# Nanobody variants against the amidohydrolase PncC

Our target is nicotinamide-nucleotide amidohydrolase PncC, from Alphaproteobacteria.

Target sequence: MLPDTFLARMPDALMRLRTAGRRIVTAESCTGGLLAASLTHAAGSSDVVAGGFVTYSNSMKHHTLGVSLNLLERHGAVSREVAAAMAQGALAHAPDANMAVSITGIAGPGGAVPDKPVGLVWFGTACGGQVDTVSHVFAGTRTEIRAQAVRIALSLLLDHADRLNAG

Starting nanobody, numbered sequentially along the chain: AVQLQASGGGFVQPGGSLRLSCAASGFSLEFSTMGWFRQAPGKEREFVSSILALTDITNYADSVKGRFTISRDNSKNTVYLQMNSLRAEDTATYYCAKAVLTFSGIRADYWGQGTQVTVSS

Every structure and outcome here is a computational prediction, and none comes from an assay.

## Trial 1: F103→S

We check F103→S in silico, and it looks like a major upgrade. In the binder's CDR3 loop, phenylalanine rests against target R80 and W122. Serine gives that up and hydrogen-bonds to target D132 through both side chain and backbone, adding a backbone-to-backbone bond with T133. A small polar residue probably lets the loop settle against this strand of the target. The variant becomes our incumbent, the design that the next edit builds on.

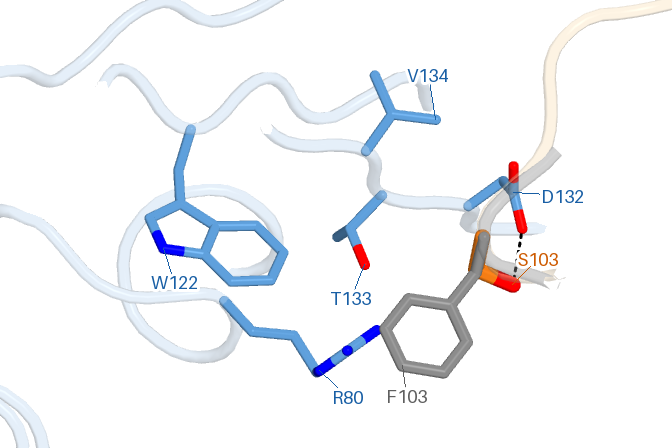
F103→S with target R80, W122, D132, T133 and V134; close-ups show the old side chain in gray, the new in orange and target residues in blue. In every panel, a dashed line is a polar contact in that particular model; some don't hold up in repeat predictions, and the text doesn't count them.

## Trial 2: T33→V

Under T33→V, predicted affinity goes down sharply. This CDR1 threonine hydrogen-bonds to target D159. Valine is nearly the same size but has a methyl in place of the hydroxyl, and the binder can no longer be placed with confidence. That suggests the hydrogen bond is an anchor, and we keep threonine.

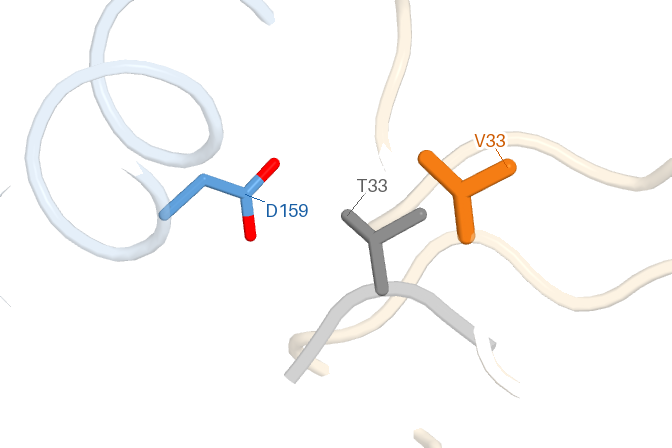
T33→V beside target D159.

## Trial 3: T55→E

For T55→E, the model expects binding to fall steeply. The CDR2 threonine lies against target R151, so you might imagine glutamate forming a salt bridge there. Instead, no reliable pose emerges. Perhaps the longer, charged side chain cannot fit where threonine does. The incumbent stands.

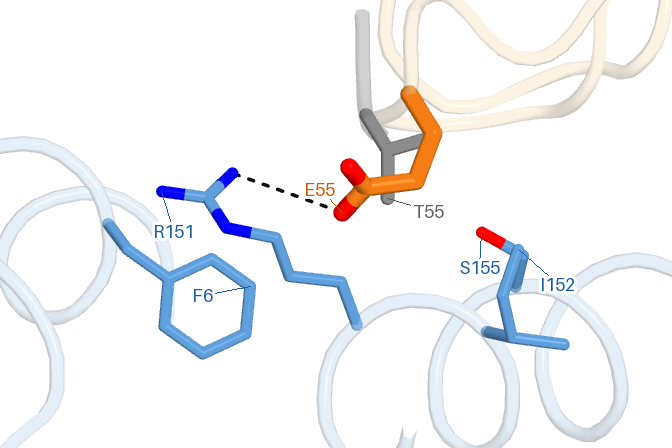
T55→E among target F6, R151, I152 and S155.

## Trial 4: V100→H

The summary for V100→H is that computed binding heads far downward. In CDR3, valine touches target D159 and H160, while histidine touches D159 and R163. Binder E30 gains packing against target R9, but binder L101 loses its backbone bond to H160, and binder S103 loses both bonds to D132. The bulkier ring seems to unsettle its neighbors in the loop, so valine stays.

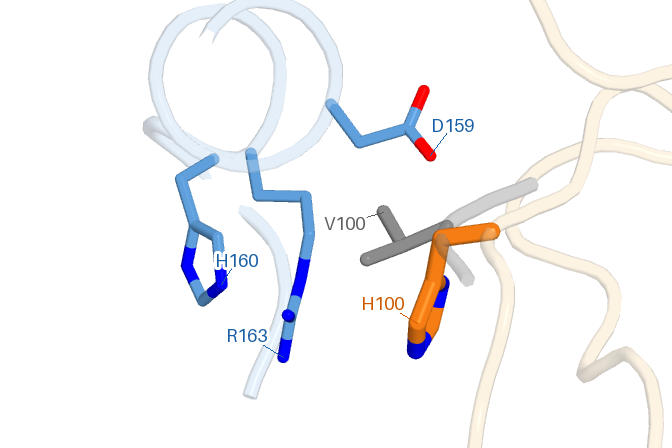
V100→H with target D159, H160 and R163.

## Trial 5: A53→N/L54→F

In the presence of A53→N/L54→F, modelled binding appears greatly diminished. Yet locally, CDR2 gains contacts. Asparagine adds hydrogen bonds to target S155 and D159, and binder T55 also bonds to S155. Phenylalanine keeps leucine's contacts with target F6, L154 and L158 and reaches R9 and A13.

Now look at CDR3. Binder V100 and L101 lose contacts with target H160, and binder S103 loses its backbone bond to D132. Enlarging one loop may unseat the other, though we cannot blame either edit alone. Neither is kept.

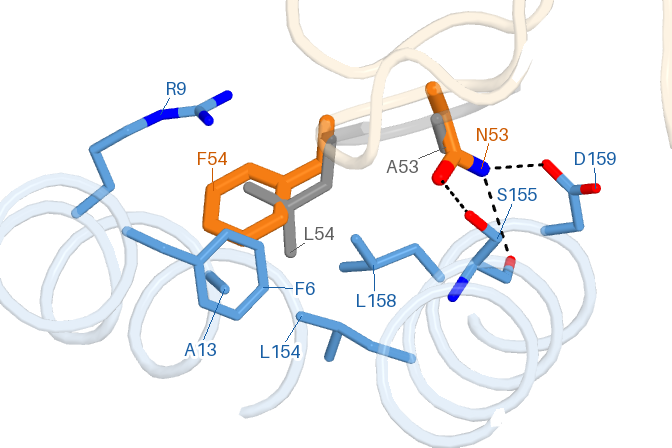
A53→N/L54→F among target F6, R9, A13, L154, S155, L158 and D159.

## Trial 6: F31→N/L101→H

Checked in silico, F31→N/L101→H looks like a severe downgrade. In the incumbent, F31 in CDR1 covers target D12, A13 and L158. L101 in CDR3 sits on target V134 and L156, with its backbone bonded to D159 and H160. The variant has no dependable pose, plausibly because two hydrophobic contacts are disturbed at once. We drop both edits.

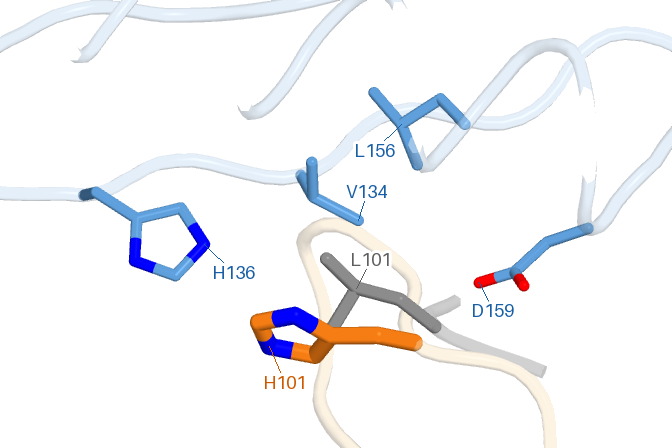
L101→H, laid onto the earlier design's pose, with target V134, H136, L156 and D159.

## Trial 7: L54→V/S103→W

Under L54→V/S103→W, expected affinity drops a long way, and the model cannot settle on a complex. Valine may be too short to fill leucine's place against target F6, L154 and L158. Tryptophan removes the hydroxyl that bonds to target D132 and brings back an aromatic ring. Either could be responsible, and the incumbent is unchanged.

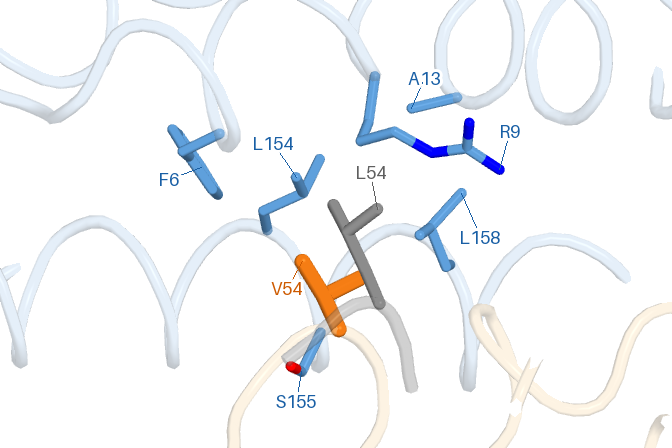
L54→V among target F6, R9, A13, L154, S155 and L158.

## Trial 8: L29→V/F31→L

For L29→V/F31→L, the model expects binding to rise. Both sit in CDR1, where position 29 has no consistent target contact before or after. Position 31 stays on target D12 and trades A13 and L158 for R16. Elsewhere, binder L54 picks up target R9, while binder S103 loses its backbone bond with target T133.

Leucine may fit this helical surface more comfortably while staying hydrophobic, but these mixed changes don't clearly explain the gain, and the credit belongs to the pair. This is our new incumbent.

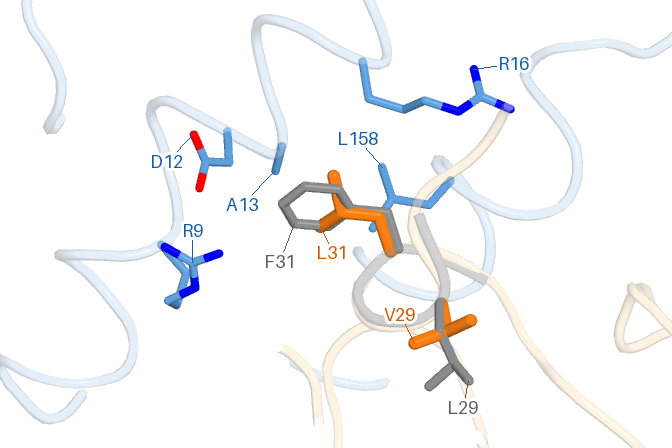
L29→V/F31→L with target R9, D12, A13, R16 and L158.

## Trial 9: T33→K/S103→K

Summing up T33→K/S103→K, the predicted direction for binding is steeply downward. Binder T33 hydrogen-bonds to target D159, and binder S103 to target D132. Lysines would complement those aspartates in charge, yet no convincing pose is found. At least one site probably needs the short reach of a hydroxyl side chain. Both edits are set aside.

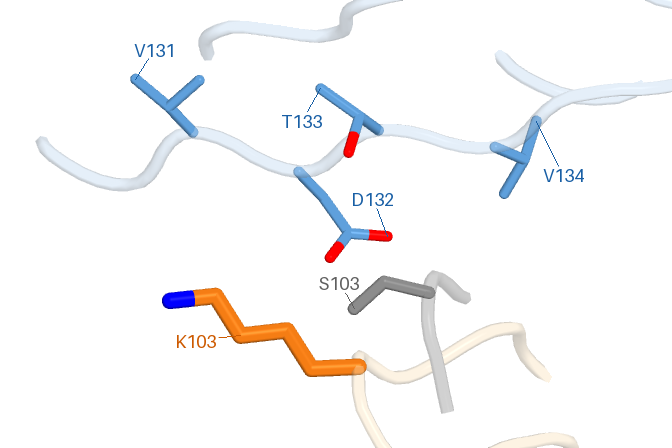
S103→K, laid onto the earlier design's pose, with target V131, D132, T133 and V134.

## Trial 10: L54→Y

With L54→Y present, computed binding appears much weaker. Leucine nestles against target R9, L154 and L158. Tyrosine keeps those contacts, adds F6 and A13, and hydrogen-bonds to the target backbone at F6, R9 and M10.

But the pose shifts. Binder T33 and S103 lose their backbone bonds to target D159 and D132, respectively, and binder V100 comes off target H160. Making room for the ring apparently costs more across the interface than it earns locally. Leucine remains.

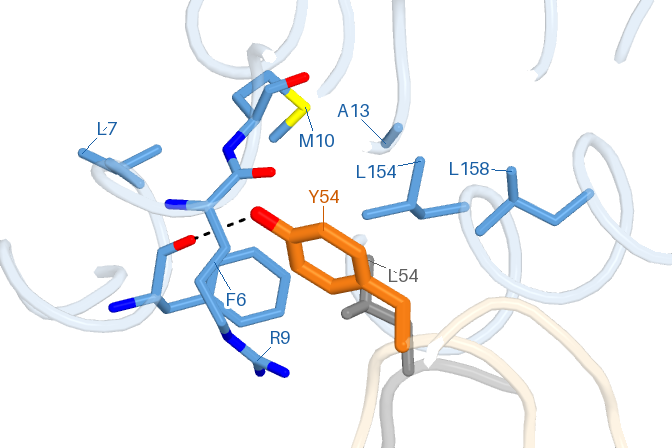
L54→Y among target F6, R9, M10, A13, L154 and L158.

## Trial 11: L101→E

We run L101→E in silico, and it looks like an upgrade. Glutamate preserves leucine's packing against target V134 and L156 and the backbone bonds to D159 and H160, and it adds a hydrogen bond to target H136. Its methylene groups seem to stand in for leucine while its carboxylate finds a polar partner. The edit joins the incumbent.

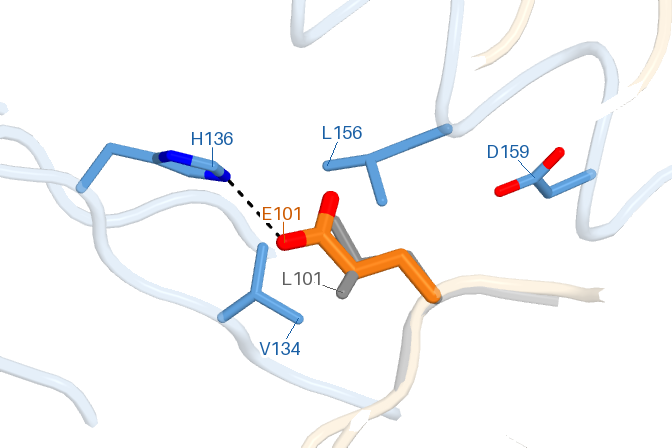
L101→E with target V134, H136, L156 and D159.

## Trial 12: L54→Q

Under L54→Q, predicted affinity falls heavily, and the binder's placement becomes uncertain. Glutamine brings a polar amide to the spot where leucine meets target R9, L154 and L158. Those two target leucines likely call for a nonpolar partner, so similar size is not enough. We keep L54.

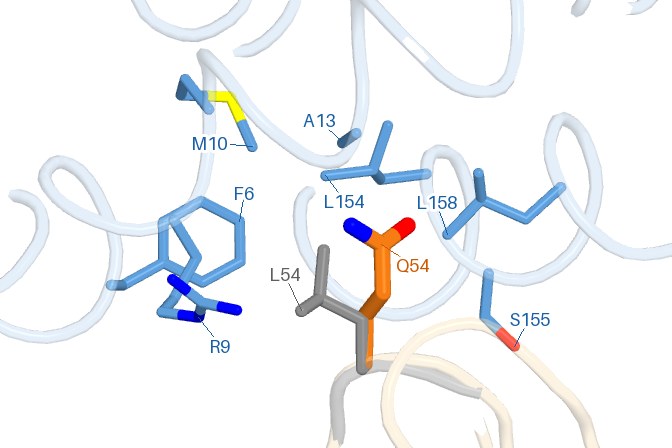
L54→Q, laid onto the earlier design's pose, with target F6, R9, A13, L154 and L158.

## Trial 13: K98→R/S103→D

For K98→R/S103→D, the model expects binding to decline. At CDR3 position 98, arginine leaves a positive charge near target R16, just as lysine does. Aspartate at 103 swaps serine's bonds to target D132 for a salt bridge with R80, perhaps because the two aspartates repel. Binder L31 and E101 also lose backbone bonds to target R16 and H160, respectively. The salt bridge seems not to cover the pair's losses, and the incumbent holds.

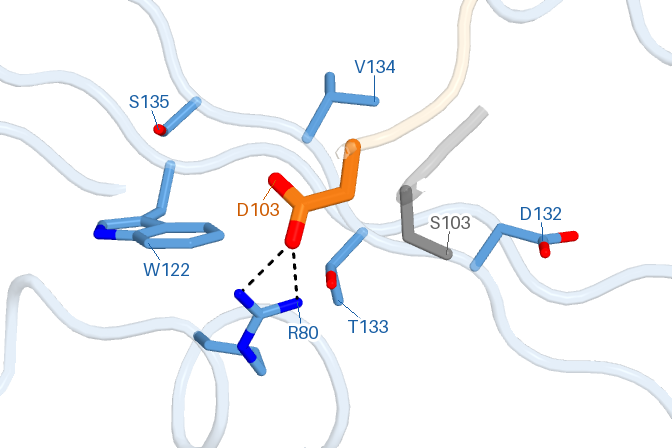
S103→D with target R80, W122 and D132 through S135.

## Trial 14: G26→D

The summary for G26→D is that modelled binding barely moves. Neither glycine nor aspartate makes a lasting target contact from this CDR1 position, which fits the flat result. The edit is not carried forward.

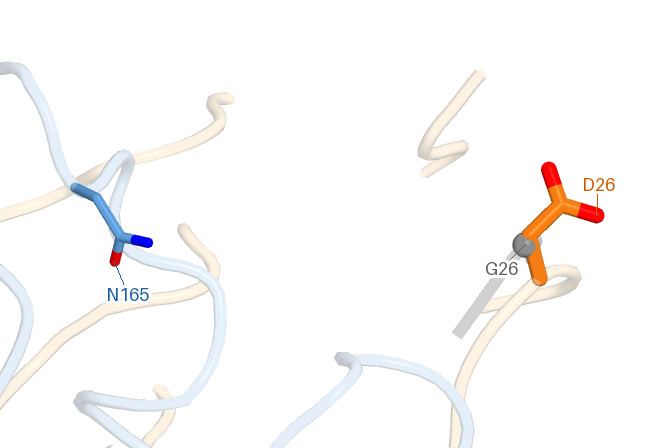
G26→D with target N165.

## Trial 15: T102→I

In the presence of T102→I, predicted binding appears diminished. This CDR3 threonine only grazes target D132, T133, V134 and H160, and isoleucine brushes just T133 and V134. Next door, however, binder S103 loses both hydrogen bonds to target D132. Threonine may matter because it positions its neighbor, and it stays.

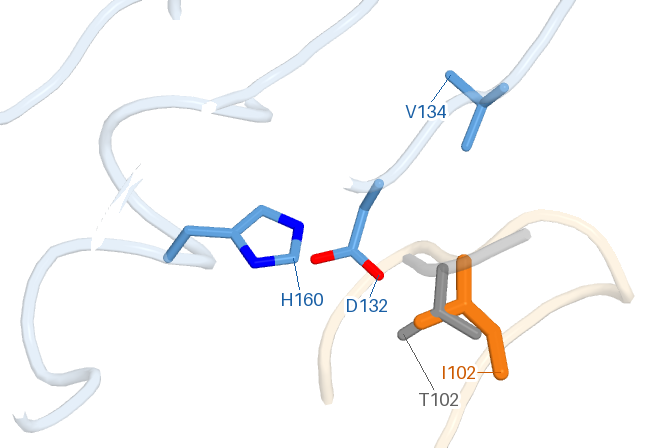
T102→I with target D132, V134 and H160.

## The final design: L29→V/F31→L/L101→E/F103→S

The best design in the series is the incumbent from trial 11, which is predicted to bind far better than the start.

Final sequence: AVQLQASGGGFVQPGGSLRLSCAASGFSVELSTMGWFRQAPGKEREFVSSILALTDITNYADSVKGRFTISRDNSKNTVYLQMNSLRAEDTATYYCAKAVETSSGIRADYWGQGTQVTVSS

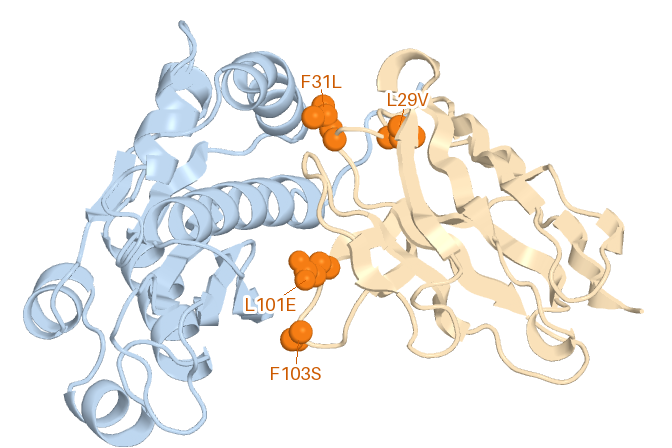
The whole final complex, with the target in pale blue, the binder in pale orange and the side chains that differ from the start as orange spheres.

So what does this target want? The predictions favor a binder that holds the target's helices and the nearby strand together. Target D159 is a hub, hydrogen-bonding to binder T33 and the E101 backbone while binder V100 packs against it. That favors a short hydroxyl side chain at 33 and a compact nonpolar one at 100.

Along the helices, the favored design puts leucine at 31, against target D12 and L158, alongside valine at 29. It keeps leucine at 54, against target R9, L154 and L158. Binder A53, T55 and I57 rest on target S155, R151 and I152, respectively, and binder E30 forms a salt bridge with target R9, though E30 and I57 are never varied. On the strand, the predictions favor glutamate at 101 to reach target H136, and serine at 103, with threonine beside it, to bond to target D132.

They disfavor an aromatic ring or an amide at 54, bulk at 100 or 103, and long charged side chains whose only merit is an opposite charge nearby. Above all, they favor new contacts that leave the hydrogen bonds to target D159 and D132 intact.